Designing an antibody Fv against a Marinomonas YdhG-like protein

The target is the YdhG-like domain-containing protein from unclassified Marinomonas.

Target sequence, possibly a single domain: MQALTSSLMLQDYLEKLPIHVKDDFEEIVSLMSLIAPDATLSLKSGMPLFEIDHEGLFGLAARSGYLSLYIPDSELLSHFEERLQPAQMGSDCFHFENLDKMNLNVIAELLSRVKSDLVHKIQHKKIDLH

Starting Fv, with each chain numbered sequentially: VH: QVQLLESGAELARPGASVKLSCKASGYTFTSNWIQWVRQRPGQGLEWIGAIHLGKGNTRYSQKFKGKATLTADTSSSTASMQLSSLASEDSAVYYCARGSHVMEYWGQGTSVTVSS VL: DIQMTQSPSSLSASLGGKVTITCKANQDISSVLAWYQHKPGKGPRLLIYYTSNLYSGISSRFSGSGSGRDYSFSISNLEPEDAATYYCLQNRGDLSTFGGGTKLEIK

Here is the predicted structure of the unmutated complex.
């Protein structure tokens, strides 16, 4: 019941994507899925969020005229600030209006590092339990 | 699991047309683009074009405009490619693939043989 | 259409060795470049996407680098199953272009 309801809410969100960002949104979600094929995608806190073992990996929010890409590890994100130009930086996210002006390789590198770090933390968490 | 099921081998005469199909299955947040690629005997891969399964938008390599016509049936998640005015140089293995910026999932290929 | 020049067209190397293949675009493709392996009788296989990212399940013996117009692909610690033809593909805009391919033989 819960999983089906979450899937329907996610479908509704995707069907209502603002036209100005729809193609860029789909491209980033496709990239996220490519990098984290074992992650689940659901609607959390009003946006699509990828998770592994119930831990947040990264999220993508569609706004009117721009996208917001969320990275929980704000320290890691801060190391990419200059390479993410011209994106506007937040504490745990960055914002961009046009993916054609962004360096997709830098975004892919960031997302790959986020996934690698989370998987490593999950493995250490299992060891530390006993 | 994403799968691409291509139609069977074709044997045709010069000047004829053939229609190849590619059925996509497996639900997830993969790209809705189906791309088409061919390999002639002894040659490299050639990109033909792409079609969006839902919207039917098409893109064509300049070389294949007028040769290839891409269509999509959203209800069956099937992309099709019609090759017209076949000539011996159209004898090749034709692949479909799924992805927008990369071709992540591939069919096994459909052989088309054009012989007089 | 963007043109891709792939070098070399063929290559022979020993087991355990390392090879490097290059692709050069006739205009800036902003790192939107992938590498594929193709063996006879099979569909191509994605190895590397967006210049340097290893696709899931692909050995870390494969690597890629580059920017702008100039891109490289390497295989280290060559194994017999690496005998194949390798292709770069640019997909910067609406149209994609393959490089001419590199046939790798293992001695």
């Amino acid at each position: 019941m819960q999983a089906l309801t979450s899937s329907l809410m996610l479908q509704d969100y995707l069907e209502k994507l603002p036209i100005h960002v729809k193609d860029d949104f789909e491209e980033i979600v496709s990239l996220m899925s490519l990098i984290a094929p074992d992650a689940t995608l659901s609607l959390k806190s009003g946006m699509p969020l990828f998770e592994i073992d119930h831990e947040g990996l990264f999220g993508l929010a569609a706004r009117s005229g721009y996208l917001s890409l969320y990275i929980p590890d704000s320290e890691l994100l801060s190391h990419f600030e200059e390479r993410l130009q011209p994106a506007q930086m937040g504490s745990d996210c960055f914002h961009f209006e046009n993916l054609d002006k962004m360096n997709l390789n830098v975004i892919a590198e960031l997302l790959s590092r986020v996934k690698s770090d989370l998987v490593h933390k999950i493995q250490h968490k299992k060891i530390d339990l006993h | 699991q994403v799968q691409l099921l291509e139609s069977g081998a074709e044997l045709a005469r010069p000047g004829a047309s053939v229609k190849l199909s590619c059925k996509a299955s497996g639900y997830t947040f993969t790209s809705n683009w189906i791309q088409w690629v061919r390999q002639r005997p002894g040659q490299g891969l050639e990109w033909i074009g792409a079609i969006h399964l839902g919207k039917g938008n098409t893109r064509y390599s300049q070389k294949f405009k007028g040769k290839a016509t891409l269509t999509a049936d959203t209800s069956s998640s099937t992309a099709s490619m019609q090759l017209s005015s076949l000539a011996s140089e159209d004898s090749a293995v034709y692949y479909c693939a799924r992805g927008s910026h990369v071709m992540e999932y591939w069919g096994q290929g459909t052989s088309v043989t054009v012989s007089s | 259409d963007i043109q891709m020049t792939q070098s070399p067209s063929s290559l022979s190397a020993s087991l355990g060795g390392k090879v490097t293949i290059t692709c050069k675009a006739n205009q800036d493709i902003s790192s939107v470049l992938a590498w594929y392996q193709h063996k006879p009788g099979k569909g191509p296989r994605l190895l590397i996407y967006y210049t340097s990212n290893l696709y899931s399940g692909i050995s870390s013996r494969f690597s890629g680098s580059g920017s702008g117009r100039d891109y490289s692909f390497s295989i280290s610690n060559l194994e017999p199953e690496d005998a194949a033809t390798y292709y770069c593909l640019q997909n910067r805009g609406d149209l994609s272009t393959f490089g001419g391919g590199t046939k790798l033989e293992i001695k």

Every structure and binding outcome here is a computed prediction, not a laboratory measurement.

The first variant carries light-chain S30N, at a CDR-L1 serine with no steady hold on the target. Which binds more strongly, the variant or the starting design? Neither; they are predicted to be about equivalent, so the starting design remains the running best. The asparagine forms a backbone hydrogen bond with target N105, while light-chain N53 loses its bond to target S112. The two changes may cancel.

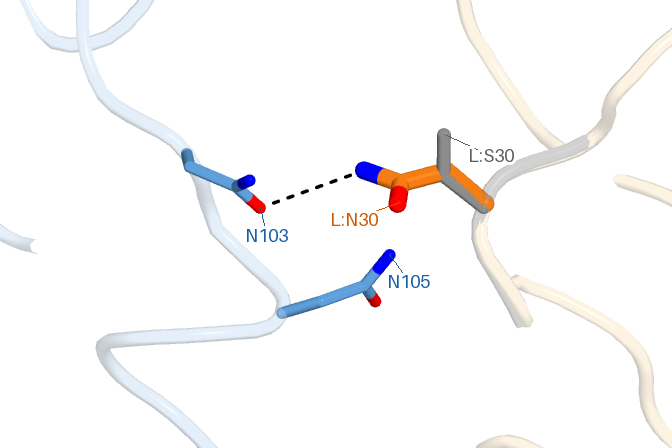
Light-chain S30N beside target N103 and N105, with the old side chain gray, the new one orange and target residues blue. The close-ups each come from a single predicted structure, whose polar contacts are dashed; the discussion ignores those that don't recur across predictions.

Heavy-chain E104 in CDR-H3 rests against target L34, and light-chain N53 in CDR-L2 hydrogen-bonds to target S112. Is binding enhanced by heavy-chain E104K/light-chain N53Y? No, predicted binding is greatly diminished. The variant cannot be placed reliably on the target, so there are no new contacts to interpret. The charge reversal, the bulky ring or both could be responsible.

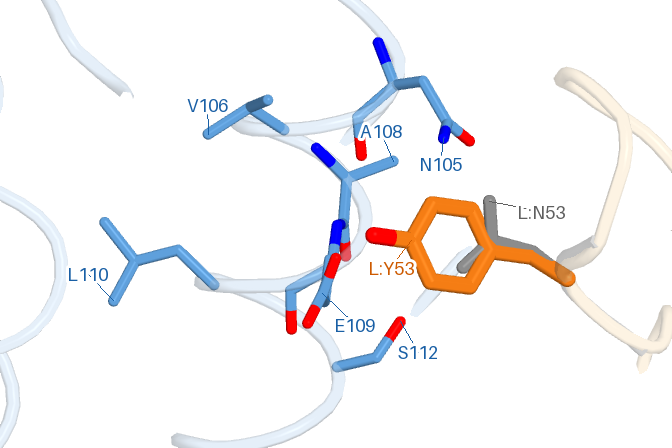
Light-chain N53Y, overlaid on the earlier pose, with target N105, V106, A108, E109, L110 and S112.

Light-chain Y49, a framework residue, lies against target L34 and I35, and light-chain Y55 in CDR-L2 also meets L34. Would Y49R/Y55F be preferred over the running best? No, the running best is predicted to bind better. The arginine still reaches target L34, but the phenylalanine has no steady contact. The pose shifts, with heavy-chain W33 gaining a hydrogen bond to target E27 and heavy-chain S100 losing one. The original tyrosine pair probably seats the leucine better.

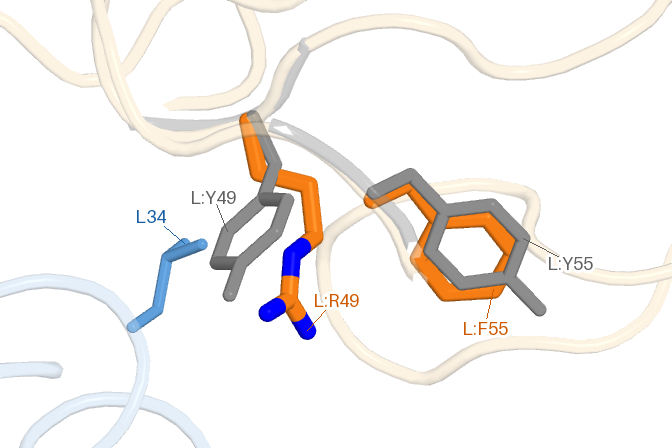
Light-chain Y49R/Y55F with target L34, the old binder overlaid on the new pose.

Light-chain Y49Q/Y50A replaces the tyrosine covering target L34 and I35 and its CDR-L2 neighbour, which covers target L31 and A108. What would you expect against the target? Expect much weaker binding. No dependable bound arrangement emerges. Removing two adjacent rings plausibly takes away much of the surface that matches these nonpolar helix residues, though the share of each replacement is unknown.

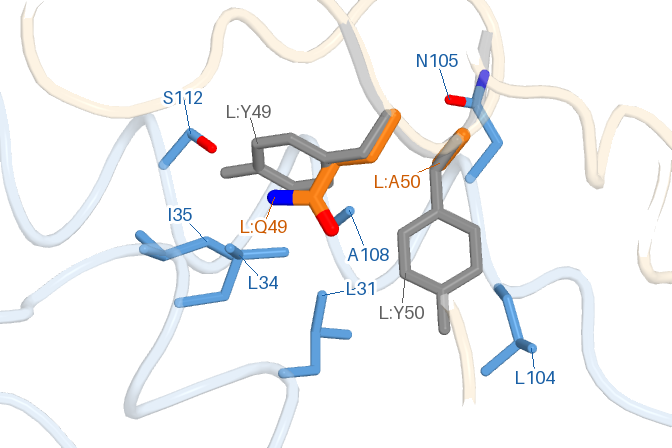
Light-chain Y49Q/Y50A, overlaid on the earlier pose, with target L31, L34, I35, L104, N105, A108 and S112.

Heavy-chain H101 in CDR-H3 leans on target E27 and hydrogen-bonds to it. Say we introduce H101K: gain, loss or no real change in binding? A predicted gain, and this variant becomes the running best. The lysine lies against E27 without the hydrogen bond, and light-chain N53 switches its bond from target S112 to N105. A positive charge probably suits this acidic stretch of the target, although no salt bridge appears.

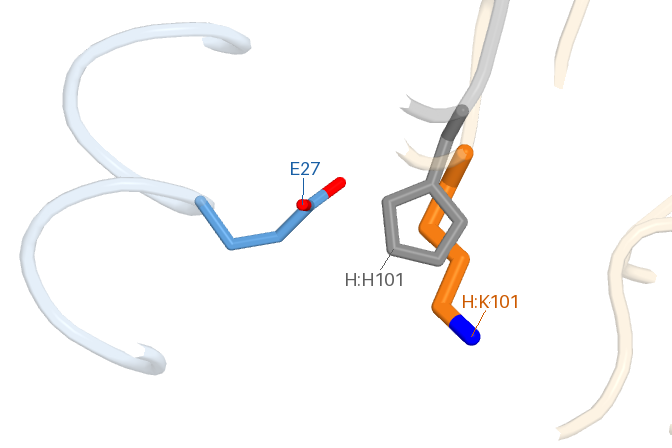
Heavy-chain H101K beside target E27.

Heavy-chain H52 in CDR-H2 hydrogen-bonds to target E26, as heavy-chain S100 in CDR-H3 does to target E27. True or false: H52Y/S100Q and the running best bind about equally? False; the variant is predicted to bind worse. The binder shifts, leaving the tyrosine just brushing target D23 and the glutamine just brushing E27. The larger side chains seem unable to reproduce the bonds to the two glutamates.

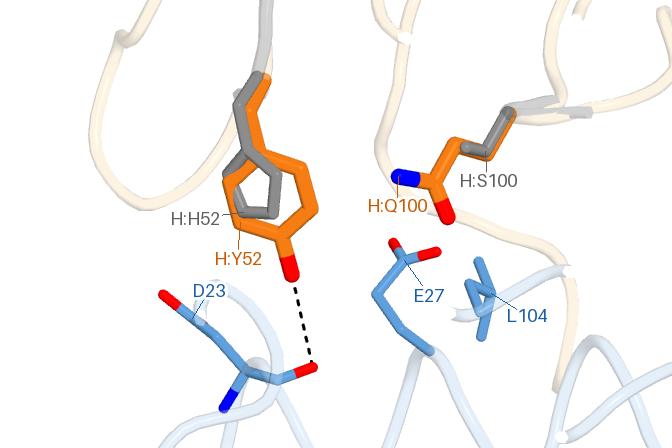
Heavy-chain H52Y/S100Q with target D23, E27 and L104, the old binder overlaid on the new pose.

Light-chain Y50 now hydrogen-bonds to target E27 and contacts L31, L104 and N105, while heavy-chain E104 still meets target L34. Which binds more strongly, heavy-chain E104L/light-chain Y50T or the running best? The running best, by a wide predicted margin. The leucine keeps the L34 contact, but the threonine offers only a hydrogen bond to N105. That points toward the missing ring as the cause, without isolating it.

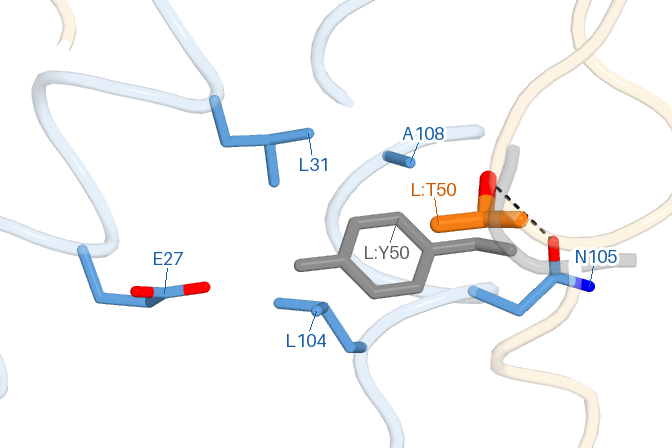
Light-chain Y50T with target E27, L31, L104, N105 and A108.

Light-chain Y55F, now on its own, removes just the hydroxyl from a tyrosine that sits against target L34. Is binding enhanced? No, it is predicted to be diminished. The ring still meets L34, and heavy-chain F29 even gains a contact with target V29. The hydroxyl appears to matter, but the contacts do not show why.

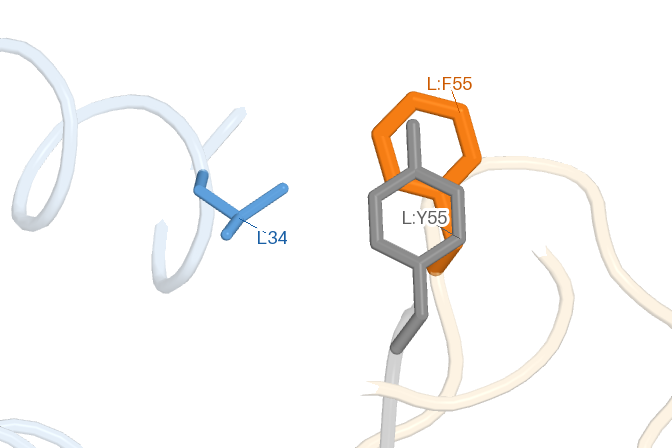
Light-chain Y55F beside target L34.

Heavy-chain N32 in CDR-H1 shares a backbone hydrogen bond with target E26. Would N32D be preferred over the running best? No; neither is predicted to bind better, and the asparagine stays. The aspartate makes no lasting target contact, perhaps because its charge is unwelcome near a glutamate. The lost bond apparently contributes little.

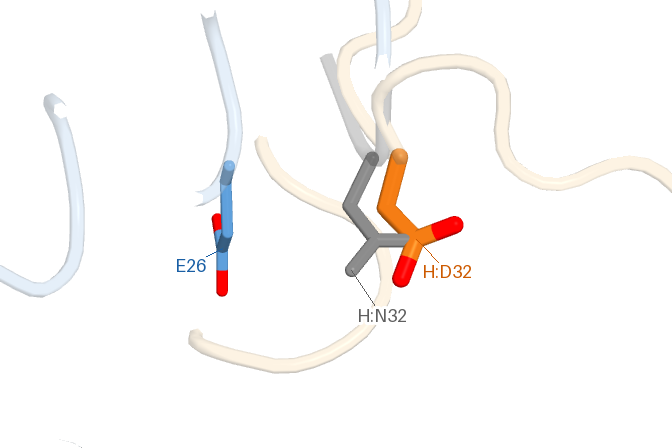
Heavy-chain N32D beside target E26.

Light-chain T51 in CDR-L2 has no steady contact with the target. What would you expect from T51A? Expect stronger binding; the replacement joins the running best. The alanine has no steady target contact either, though heavy-chain K101 now reaches target L104. A smaller residue next to light-chain Y50 may let the loops settle more favorably, an indirect effect that the contacts cannot confirm.

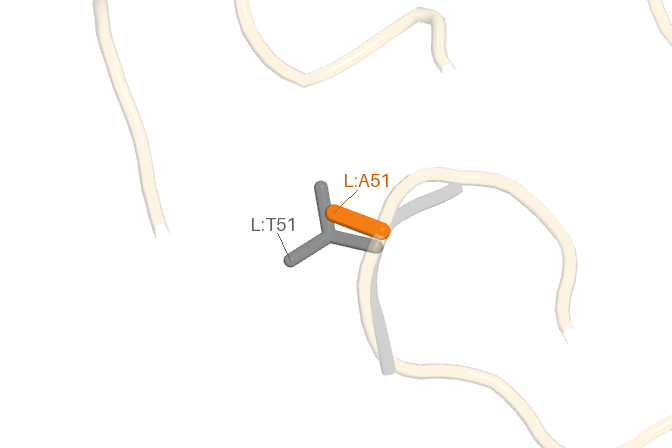
Light-chain T51A, with no target residue close enough to draw.

Heavy-chain S100 still hydrogen-bonds to target E27. Say we introduce S100Y: gain, loss or no real change? A large predicted loss. The ring lies against target E26 and E27 without that bond. Heavy-chain S31 and H52 also lose their hydrogen bonds to target S30 and E26, and heavy-chain K55 loses its salt bridge to target D23. Together with the earlier glutamine variant, this suggests that the position needs a small polar side chain.

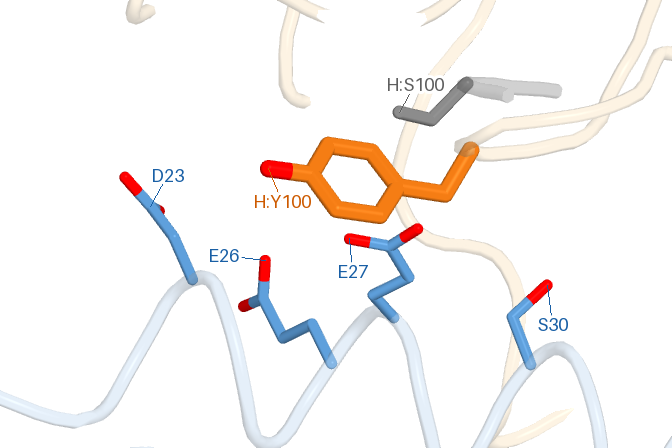
Heavy-chain S100Y with target D23, E26, E27 and S30.

Heavy-chain H52G removes the side chain that hydrogen-bonds to target E26. True or false: this variant and the running best bind about equally? False; modelled binding is worse. The glycine has no steady contact, and light-chain Y50 slips off target N105. Neither glycine nor the earlier tyrosine keeps the E26 bond, so histidine probably supplies a suitable reach and geometry.

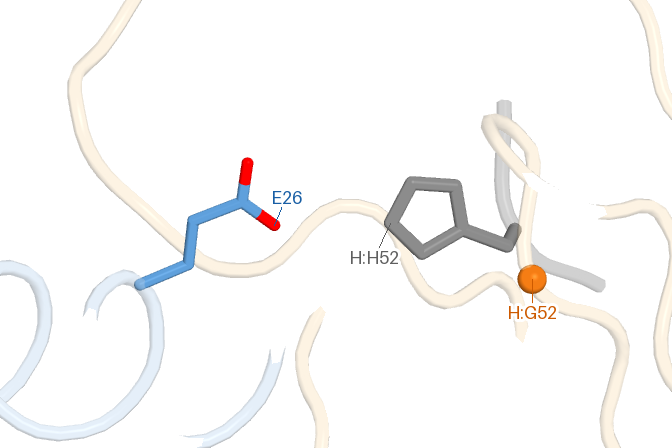
Heavy-chain H52G beside target E26.

Heavy-chain K101 lies against target E27 and L104, and light-chain V32 in CDR-L1 grazes the same leucine. Which binds more strongly, heavy-chain K101H/light-chain V32T or the running best? The prediction favors the running best. In a shifted pose, the histidine only skims target L31 and the threonine has no steady partner. The salt bridge to target D23 and the bond from light-chain Y50 to target E27 disappear. This agrees with the earlier advantage of lysine, although V32T may contribute.

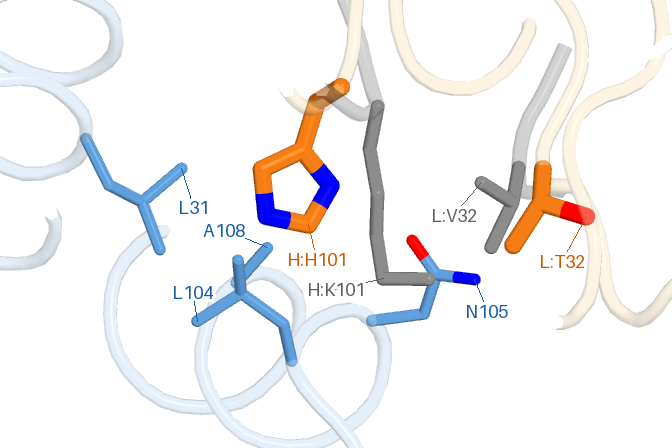
Heavy-chain K101H/light-chain V32T with target L31, L104, N105 and A108, the old binder overlaid on the new pose.

Light-chain N53 hydrogen-bonds to target N105 in the running best. Is binding enhanced by N53T? No, computed binding is sharply diminished. The threonine finds no steady contact and the pose moves. Heavy-chain S31 and N32 gain hydrogen bonds to target E27 and E26, but heavy-chain H52 and K55 lose their links to target E26 and D23. Threonine is shorter and branches near the backbone, so it may disturb CDR-L2 as well as miss the bond.

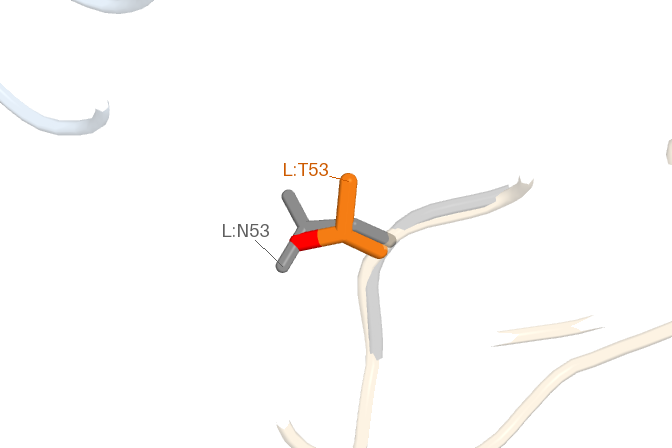
Light-chain N53T, the old binder overlaid on the new pose, with no target residue close enough to draw.

Light-chain Y50 spans target E27, L31, L104 and N105, and light-chain N53 also bonds to N105. Would Y50G/N53S be preferred over the running best? No, the running best is predicted to bind far better. The variant has no trustworthy placement on the target. Two small residues probably leave too little of CDR-L2 to engage it, in keeping with the other variants at these positions.

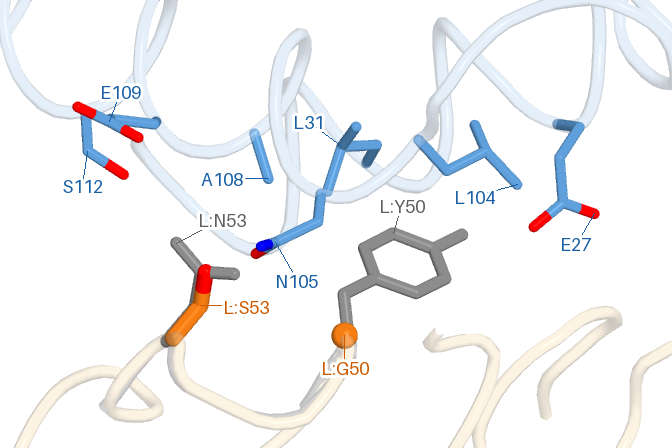
Light-chain Y50G/N53S, overlaid on the earlier pose, with target E27, L31, L104, N105, A108, E109 and S112.

Heavy-chain K55 in CDR-H2 forms a salt bridge with target D23, while light-chain S30 has no steady partner. What would you expect from heavy-chain K55R/light-chain S30N? Expect stronger binding, and both replacements enter the running best. The arginine keeps the salt bridge, and the asparagine hydrogen-bonds to the backbone of target M102. Arginine's broad charged group may suit the acidic patch. S30N alone made little difference earlier, but in another background, so neither replacement can take sole credit.

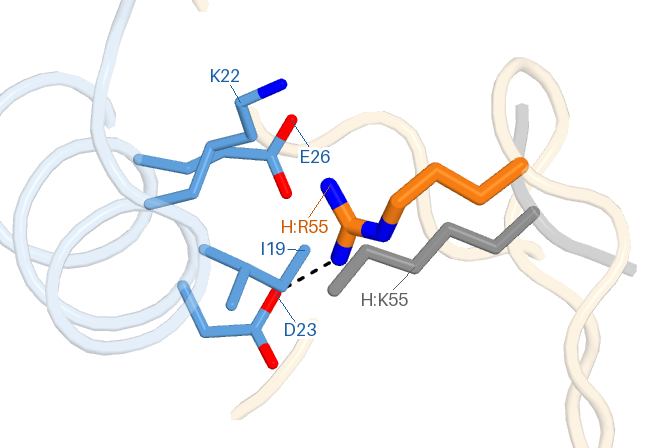
Heavy-chain K55R with target I19, K22, D23 and E26.

Heavy-chain N32 now only grazes target E26, and light-chain S52 in CDR-L2 hydrogen-bonds to target N105. Say we introduce heavy-chain N32P/light-chain S52Y: gain, loss or no real change? A predicted gain, and both are kept. The proline likewise just grazes E26, while the tyrosine lies across target N105 and E109 and hydrogen-bonds to the latter. Light-chain S31 gains contact with N105 as light-chain N53 loses its bond there. The added aromatic surface may help, as may a stiffer CDR-H1; the two effects are not separated.

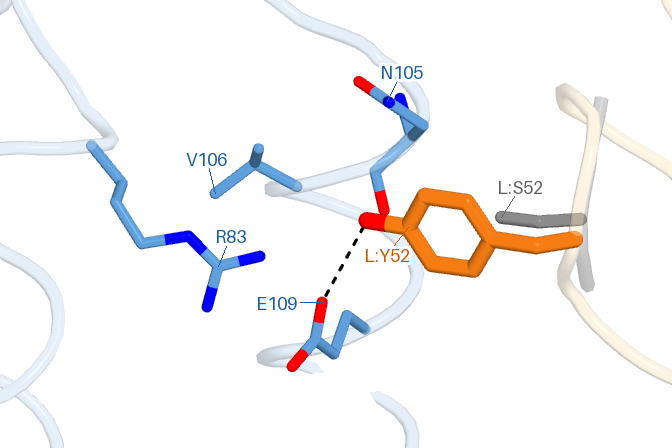
Light-chain S52Y with target R83, N105, V106 and E109.

This variant is the best overall, with a confidently modelled interface and far better predicted binding than the starting design. It carries heavy-chain N32P/K55R/H101K and light-chain S30N/T51A/S52Y.

Final Fv: VH: QVQLLESGAELARPGASVKLSCKASGYTFTSPWIQWVRQRPGQGLEWIGAIHLGRGNTRYSQKFKGKATLTADTSSSTASMQLSSLASEDSAVYYCARGSKVMEYWGQGTSVTVSS VL: DIQMTQSPSSLSASLGGKVTITCKANQDINSVLAWYQHKPGKGPRLLIYYAYNLYSGISSRFSGSGSGRDYSFSISNLEPEDAATYYCLQNRGDLSTFGGGTKLEIK

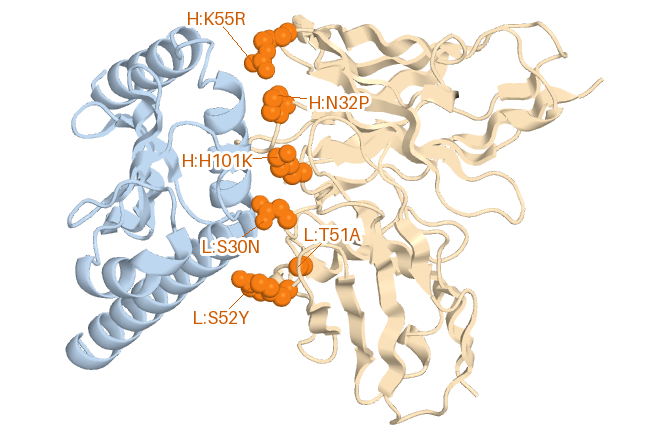
The whole final complex, with the target pale blue, the binder pale orange and side chains that differ from the start as orange spheres.

The predictions favor a binder that meets the target's acidic D23, E26 and E27 with positive charge and well-fitted hydrogen bonds. On the heavy chain, that means R55 bridging to D23 and E26, despite the nearby target K22, along with H52 bonding to E26, a small S100 bonding to E27 and K101 lying alongside it.

For the target's nonpolar side chains, they favor aromatic cover. Light-chain Y50 spans target L31, L104 and A108 while bonding to E27. Light-chain Y49 and Y55 join heavy-chain V102 and E104 around target L34, and heavy-chain F29 meets target L10 and L41. Along the target stretch from M102 to E109, the favored light chain offers N30 and Y52, supported by a small A51 and by N53, which seems worth keeping even though its bond is absent from the final complex.

The predictions argue against enlarging heavy-chain S100, giving up heavy-chain H52, shrinking light-chain Y50, putting threonine at light-chain position 53 or removing the hydroxyl of light-chain Y55.